# Editing a minibinder against an N-acetyltransferase

The starting design was a 90-residue minibinder that laid two helices across a largely helical face of its target, an N-acetyltransferase from the Bacteroidota/Chlorobiota group. Nothing here was measured: all structures and binding effects are computational predictions.

Target sequence: MRFQINDTVFENFPELESNRLLYRNFNAGDAADLFYLKTDARVMAHMDSNKHESINDSLEAIKRNQDSFKDKTGINWAIVDKATNEFIGYFGYWRFFRENCRGEIGYSLKPEFWGKGFMTEAMTRLIAFGFEDLNLHSIEANINPNNANSEKLLVNFGFKKEAHFRENYLFNGQFLDSIIYCLLESDLK

Starting binder sequence: SKLVNMANLNIPQKLAESIKDYNDDARLFAVETPKLERKLARLRAELAASSSGAERADLREQIKNTILALESIPREMANKARKIESLRAA

Structure prediction before any mutation:
Amino acid sequence: MRFQINDTVFENFPELESNRLLYRNFNAGDAADLFYLKTDARVMAHMDSNKHESINDSLEAIKRNQDSFKDKTGINWAIVDKATNEFIGYFGYWRFFRENCRGEIGYSLKPEFWGKGFMTEAMTRLIAFGFEDLNLHSIEANINPNNANSEKLLVNFGFKKEAHFRENYLFNGQFLDSIIYCLLESDLK
Amino acid sequence: SKLVNMANLNIPQKLAESIKDYNDDARLFAVETPKLERKLARLRAELAASSSGAERADLREQIKNTILALESIPREMANKARKIESLRAA
């Protein structure tokens, strides 16, 4: 078996779908939706990242996501509700550890779509893409210890807690802990 | 059915949350819309002054993206307004 990320997926952006959702590349028409998501206090409470200060920050983030795909350094999907054609959140492999066939995921969902199984549906489809199409061996998520919703999502999906790093991340003048969750391809068999 | 009853009991709270979301976004976008309008005006002036094919193509792409961002604002506000109207009709 060849242990290498499959770069053919980067030839064309992989547009995907599941029962209720479409997964597509970001475009500038997502700017207001992304700005809402990146300024909502409920969403940002445990993200350990800065909120957007202007909609131009959201445009720049969209550009960075598009560029990371072109550069083969990430794949980030806008998540769209089929019923309304509304942008509701995102999921992506925002970083690869290519020598180890490993990807790191990040995701977010508008609060009005929480508790309805949408992120679990997205994870089911997009983690399968990571193992089957990207040829990843493992997938990790890095969360704040206080992010109980994300922890529950990851554990219920089958991720294992593998590390707790004390004060390893400086954010807004505070040293924060990181919790690392990992999923191996063999964990889904 | 008890699940139907619990959904009905939550409507006033969901309505209040949706109105707050709408008002918060309206305030943010009132500040952000003029910033995008100024960016668009600047890009159009730069395009008018440019004679480089590569520069003109880049400026046209930036103009397109700025217009799409401007159009996304009333669309997001309309989405929130529809959620409020749906909750009021329930």

On the binder's first helix, Leu28, Phe29 and Glu32 gathered around the target's Phe35, while Glu32 and Leu36 met the target's Ile55. Polar contacts flanked this patch, with binder Asp21 forming a salt bridge to target Arg42 and binder Lys39 hydrogen-bonding to target Asn56.

The second helix ran from the target's Ala28 and Leu59, past Gly29 and Ala32, to Tyr36 and a charged area containing Glu86, Lys110 and Glu112. Each candidate below made one edit to the parent, meaning the best binder up to that point, and was compared with it.

## Lys35Arg

For binding to the target, Lys35Arg was predicted to be very harmful. The original lysine, on the first helix, only grazed the target's Glu53 and Ser54, and with arginine the binder could not be placed reliably. Arginine keeps the charge but has a broader tip, which may have fitted poorly, though such faint contacts do not explain so large a loss. Lysine stayed.

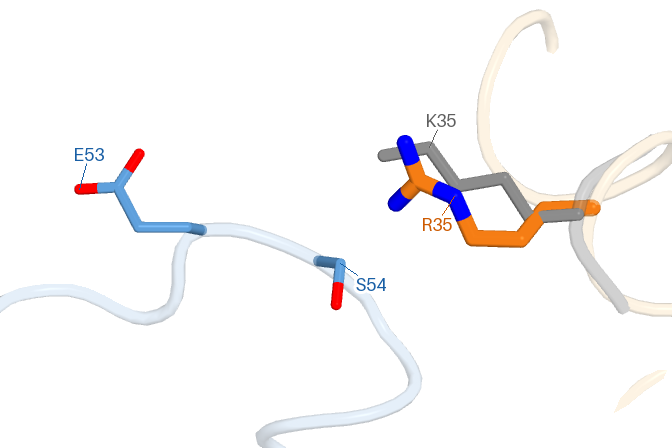
Lys35Arg overlaid on the parent's pose near target Glu53 and Ser54, with the old side chain gray, the new one orange and target residues blue. These views use one predicted model apiece and draw its polar contacts as dashes; the text counts only contacts that most of the models share.

## Ser72Trp

Ser72Trp sharply weakened predicted binding and was dropped. This second-helix serine had rested against the target's Gly29 and hydrogen-bonded to the backbone of its Ala32. Tryptophan gave no convincing bound arrangement. Glycine and alanine let a neighboring helix approach closely, so there was probably no room for a large double ring.

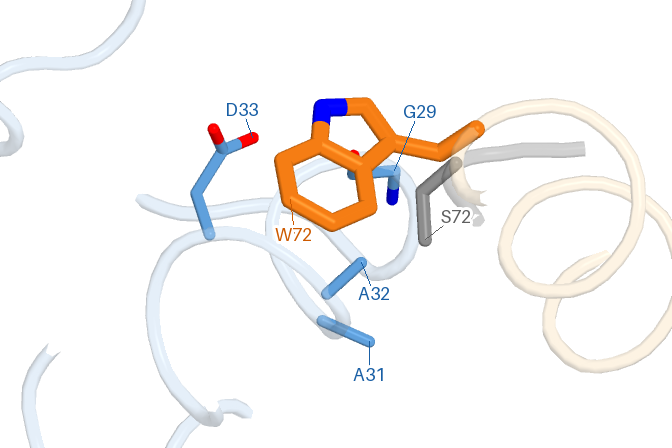
Ser72Trp overlaid on the parent's pose, with target Gly29, Ala31, Ala32 and Asp33.

## Asn65Leu

The interface with Asn65Leu was predicted to be far worse than the parent's. Asparagine, on the second helix, had sat against the target's Ala28, whereas the leucine candidate had no dependable placement. A hydrophobic residue might seem a natural partner for alanine, but leucine's shape or lack of polarity may have been unsuitable. The parent was unchanged.

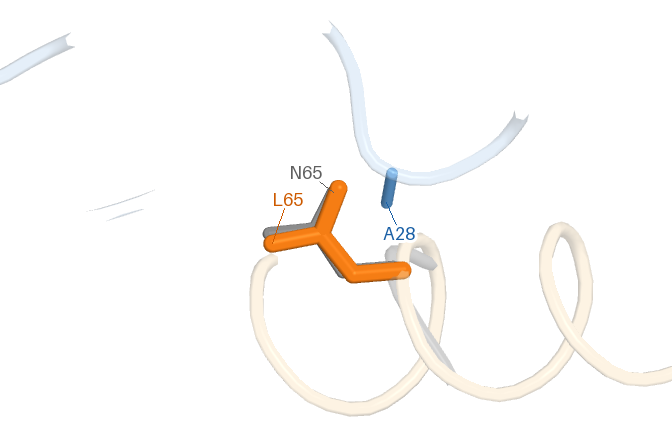
Asn65Leu overlaid on the parent's pose beside target Ala28.

## Asn65Met

Asn65Met was very harmful to modelled binding and was also discarded. In place of asparagine's defined contact with target Ala28, it left the whole complex uncertain. Methionine is flexible and unbranched, so leucine's branching alone could not account for both results. Together they suggest a preference for something compact or polar here.

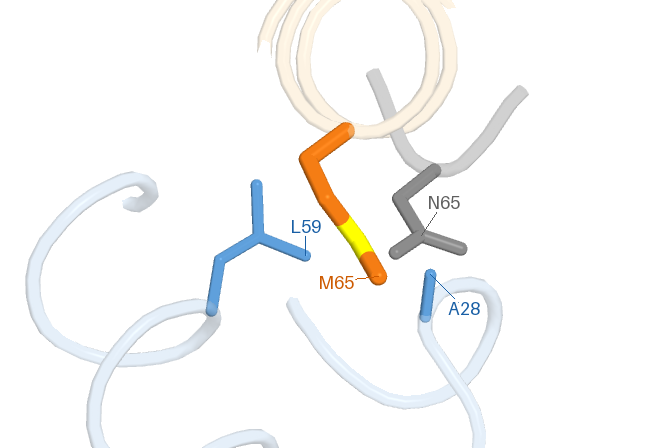
Asn65Met with target Ala28 and Leu59.

## Ala69Met

Ala69Met greatly weakened computed binding. One turn further along the second helix, alanine's methyl group had touched the target's Leu59. Methionine would suit that partner chemically, yet no reliable complex emerged. Alanine probably filled the available space already, and it was retained.

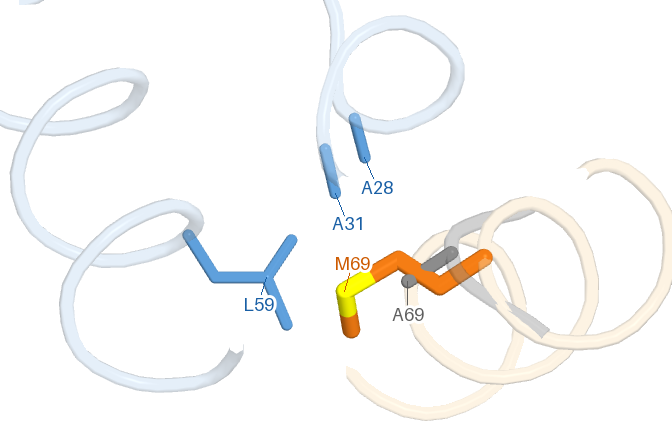
Ala69Met overlaid on the parent's pose, with target Ala28, Ala31 and Leu59.

## Asp24Arg

With Asp24Arg, the predicted interface was better than the parent's. The short aspartate on the first helix had made no lasting contact, while arginine reached the target's Thr39 and hydrogen-bonded to both its side chain and its backbone. Greater reach and several hydrogen-bond donors plausibly helped, as might replacing a negative charge in the vicinity of target Asp40. This candidate became the parent.

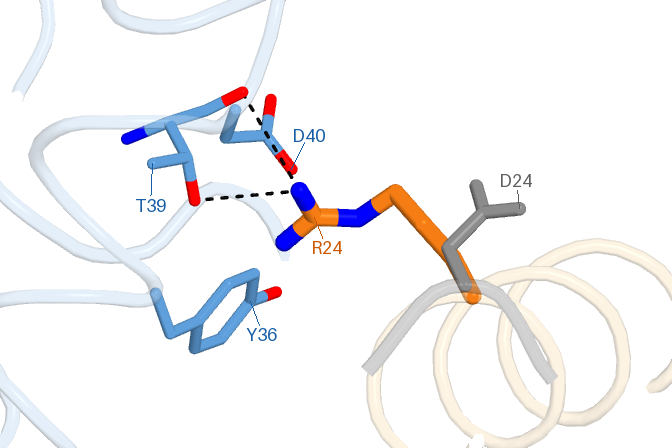
Asp24Arg with target Tyr36, Thr39 and Asp40.

## Glu17Gln

For predicted binding, Glu17Gln was beneficial. Glutamate at this first-helix position had no consistent partner, and glutamine only brushed the target's Arg42. Elsewhere, binder Asn5 settled against target Trp114, and binder Asp21 was no longer close to the similarly charged target Glu112. The gain may have come from these small adjustments more than from glutamine's own contact. The edit was carried forward alongside Asp24Arg.

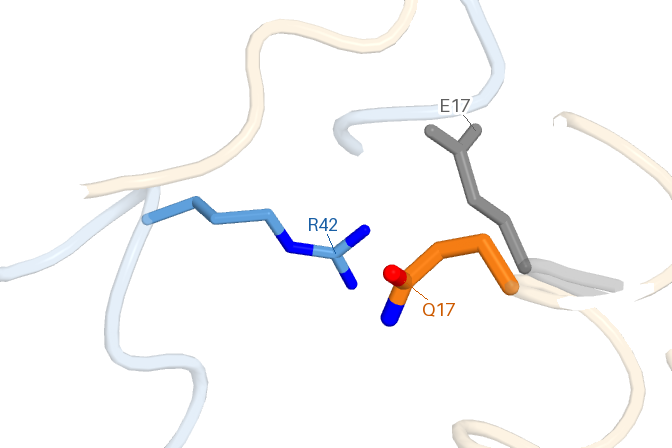
Glu17Gln beside target Arg42.

## Arg75Gln

Arg75Gln weakened modelled binding. From the second helix, arginine had donated a hydrogen bond to the backbone of target Gly29. Glutamine, apparently too short to do the same, found no regular partner. Binder Phe29 gained a contact with target Ile55, but binder Asn5 lost its contact with target Trp114. The missing hydrogen bond is the simplest explanation, and arginine was kept.

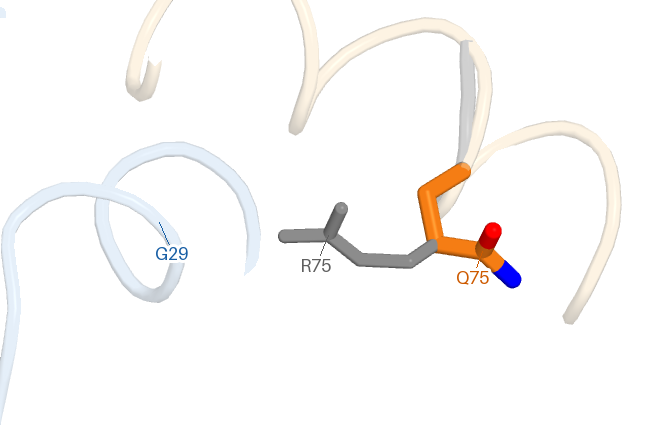
Arg75Gln beside target Gly29.

## Leu3Ile

The computed interface with Leu3Ile was about equal to the parent's. In the binder's N-terminal loop, leucine had leaned on the target's Ala41 and Arg42, and isoleucine shifted to Arg42 and Ala45. Binder Asn5 and Ala7 both left target Trp114, and binder Glu76 came near the like charge of target Glu112. The loop seemed able to rearrange at little cost, but the edit was not adopted.

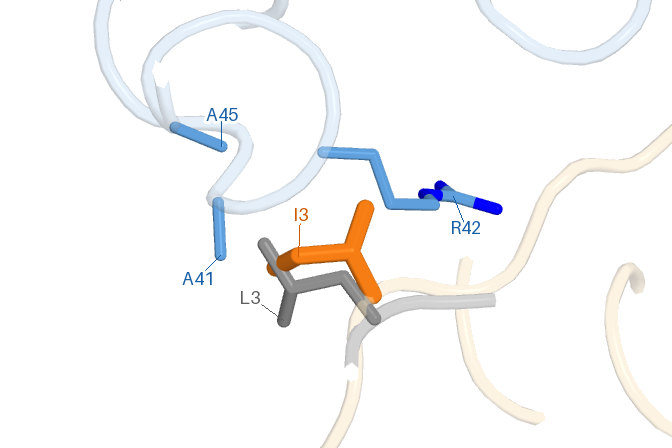
Leu3Ile with target Ala41, Arg42 and Ala45.

## Lys83Gly

Lys83Gly was essentially inconsequential for predicted binding. Near the end of the second helix, lysine had formed a salt bridge with the target's Glu86 and lain against its Glu112 and Phe113. Glycine gave up all of this, which suggests those contacts contributed little overall. Salt bridges at an interface's edge often do, because water competes for both charges. The parent stood.

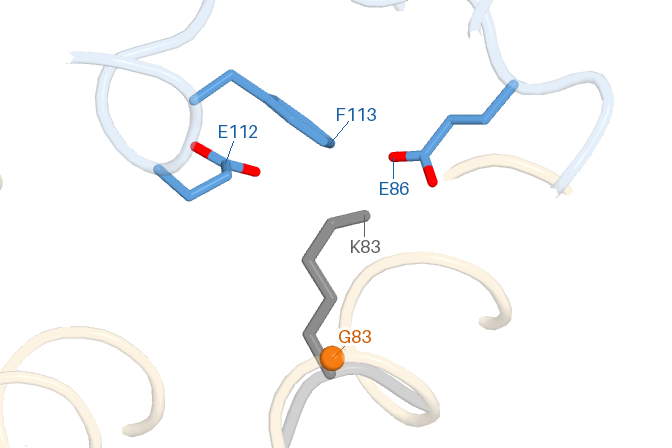
Lys83Gly with target Glu86, Glu112 and Phe113.

## Lys39Ala

Lys39Ala severely weakened predicted binding and was rejected. The first-helix lysine had hydrogen-bonded to target Asn56. Alanine made no stable contact, and the binder took up a different position on the target. The long side chain and its polar tip may have helped hold this end of the helix in register.

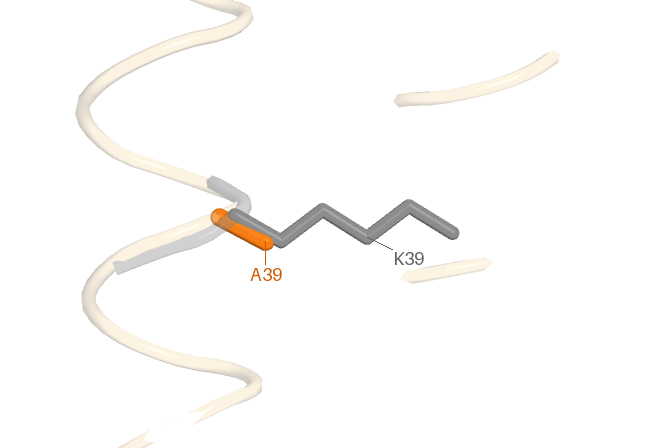
Lys39Ala with the parent overlaid on the new pose, and no target residue near enough to draw.

## Glu32Met

The modelled interface for Glu32Met was much worse than the parent's. Glutamate had fitted against the target's Phe35, Ser54 and Ile55 while accepting a hydrogen bond from the Ile55 backbone. With methionine, the binder's placement became unreliable. Methionine offers hydrophobic surface but is a poor substitute for a carboxylate as an acceptor, so that backbone bond was probably an anchor. Glutamate remained.

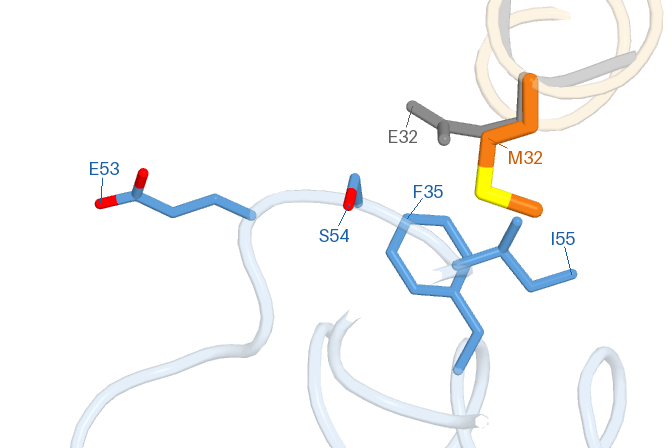
Glu32Met overlaid on the parent's pose, with target Phe35, Glu53, Ser54 and Ile55.

## Lys39Ile

For binding to the target, Lys39Ile was computed to be highly damaging. As with alanine, the hydrogen bond to target Asn56 vanished, nothing steady replaced it, and the binder sat differently. Extra hydrophobic bulk was no remedy, supporting the idea that this position needed lysine's reach and charged, hydrogen-bonding end. The edit was set aside.

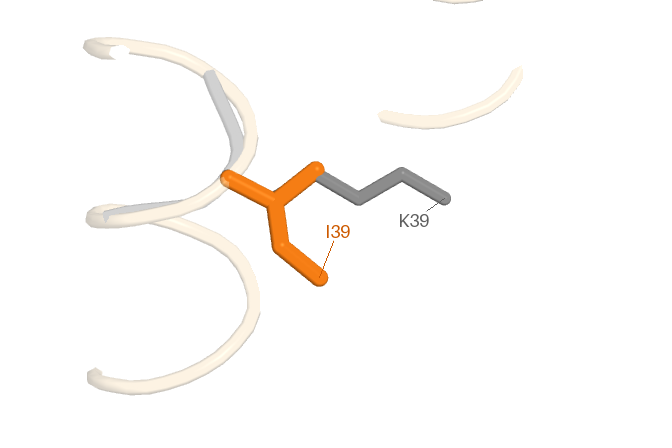
Lys39Ile with the parent overlaid on the new pose, and no target residue within drawing range.

## Lys83Asn

Lys83Asn had almost no effect on predicted binding and was not kept. Asparagine merely skimmed target Glu112, losing lysine's salt bridge to target Glu86 and its contact with target Phe113. Since glycine had been tolerated too, this position appeared to carry little of the interface.

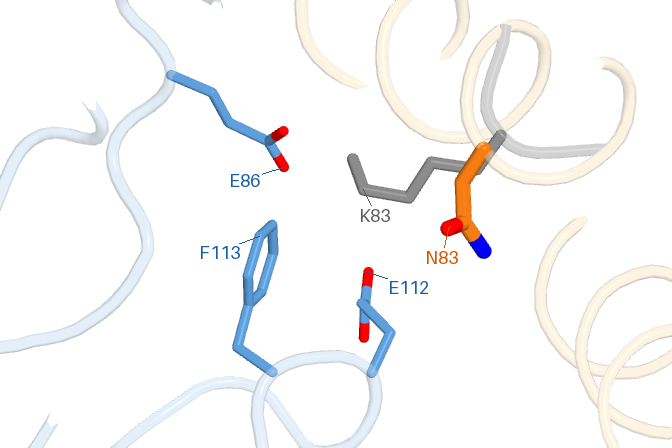
Lys83Asn with target Glu86, Glu112 and Phe113.

## Met6Glu

With Met6Glu, the predicted interface roughly matched the parent's. Methionine in the binder's N-terminal loop had rested on target Pro111 and Glu112. Glutamate touched the target's Pro111 and Trp114 and formed a salt bridge with its Arg42, which binder Gln17 also met more closely.

Against that, binder Ala7 left target Trp114, binder Lys80 lost a salt bridge to target Glu112, and binder Asp21 drew near that same negative charge. Gains and losses may have cancelled, and methionine stayed.

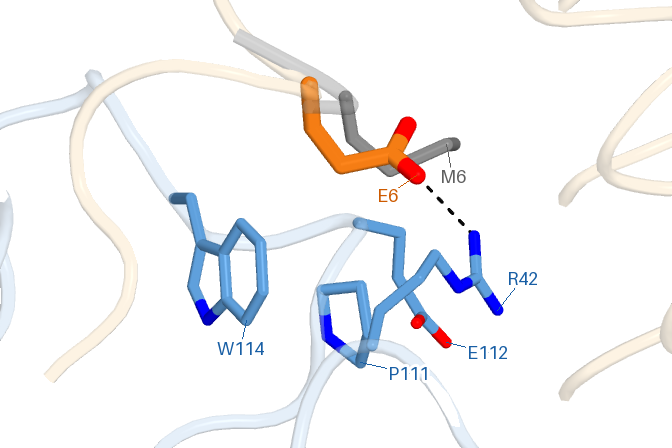
Met6Glu with target Arg42, Pro111, Glu112 and Trp114.

## Glu76Phe

Glu76Phe was beneficial for modelled binding. The second-helix glutamate had formed a salt bridge with target Lys110, but it also lay close to two acidic target residues, Asp33 and Glu86. Phenylalanine instead nestled against the target's Ala32, Asp33 and Tyr36. Relieving repulsion while covering this surface with an aromatic ring probably outweighed the lost salt bridge.

Binder Asp25 also gained contact with target Tyr36, and binder Asp21 was no longer near target Asp40, although binder Lys83 now approached the like charge of target Lys110. This candidate became the parent.

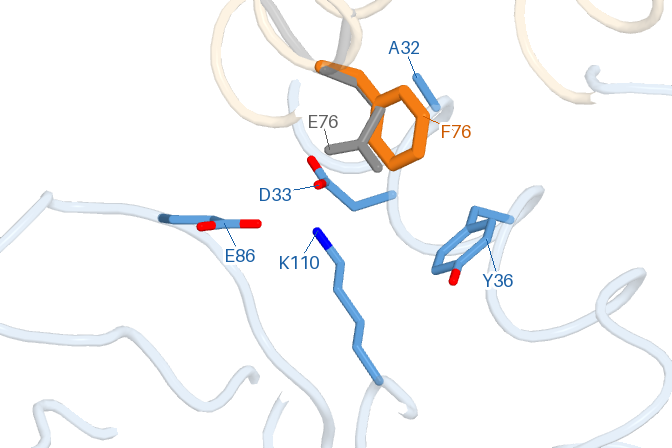
Glu76Phe with target Ala32, Asp33, Tyr36, Glu86 and Lys110.

## Asp25Met

Asp25Met left computed binding about where it was. Aspartate on the first helix had touched target Tyr36, and methionine extended that contact to target Phe35. Binder Gln17 closed in on target Arg42, while binder Arg24 moved clear of that positive charge and regained a backbone hydrogen bond to target Thr39. However, binder Asn5 and Ala7 came away from target Trp114. The added packing brought no evident net benefit, so the edit was left out.

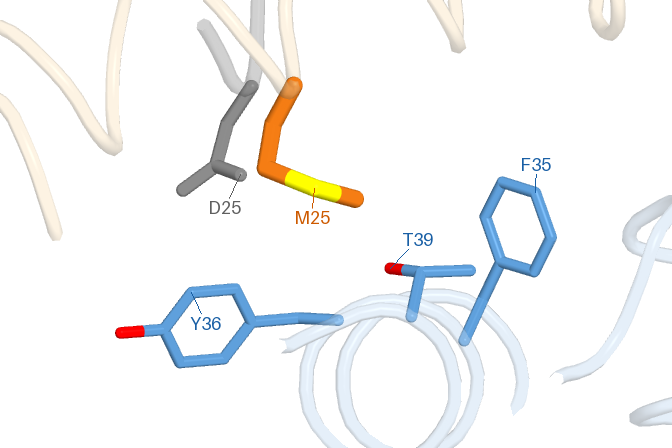
Asp25Met with target Phe35, Tyr36 and Thr39.

## Val4Met

The interface with Val4Met was predicted to be on a par with the parent's. Both valine and methionine made only glancing contact with target Arg42 from the binder's N-terminal loop. The longer side chain apparently found nothing more to hold, and valine was retained.

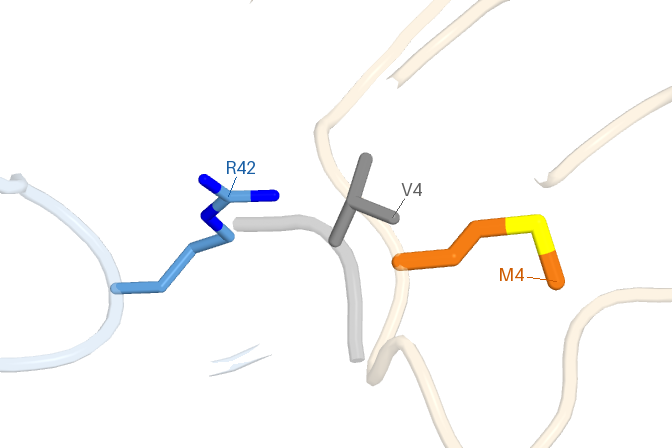
Val4Met beside target Arg42.

## The final design: Glu17Gln/Asp24Arg/Glu76Phe

The best design of the series carried Glu17Gln/Asp24Arg/Glu76Phe. Its predicted binding was far better than the starting design's, and its interface was modelled with confidence. The hydrogen bonds first seen from binder Arg24 to target Thr39 were absent in this model, where Arg24 lay near the like charge of target Arg42, so they remain a tentative explanation for that edit's benefit.

Final binder sequence: SKLVNMANLNIPQKLAQSIKDYNRDARLFAVETPKLERKLARLRAELAASSSGAERADLREQIKNTILALESIPRFMANKARKIESLRAA

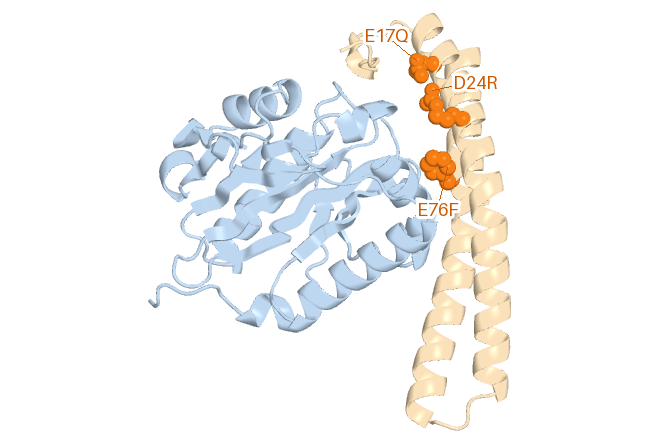
The final complex, with the target pale blue, the binder pale orange and the side chains of Glu17Gln/Asp24Arg/Glu76Phe as orange spheres.

## What this target wants from a binder

The predictions favored a hydrophobic center held in place by specific polar contacts. Binder Leu28, Phe29, Leu36 and Ile73 covered the target's Phe35 and Ile55, although none of the four was edited. Around them, the models preferred binder Glu32 for the backbone of target Ile55, binder Lys39 for target Asn56, and binder Arg75 for the backbone of target Gly29. Nonpolar replacements at 32 and 39 were especially costly.

Where the second helix passed the target's Ala28, Gly29 and Leu59, the predictions favored the binder's compact Asn65, Ala69 and Ser72, and argued against larger hydrophobic side chains. They also strongly preferred lysine to arginine at binder position 35, for unclear reasons.

All three predicted gains replaced an acidic binder residue: neutral glutamine at 17, long and positive arginine at 24, and aromatic phenylalanine at 76, where glutamate had faced target acids. Location seemed to matter more than net charge, since removing an acid at 25 or adding one at 6 changed little. Binder positions 3, 4 and 83 were similarly tolerant of the edits tried. Overall, the predictions favored keeping the polar anchors, leaving close-fitting positions small, and avoiding an acid beside the target's Asp33 and Glu86.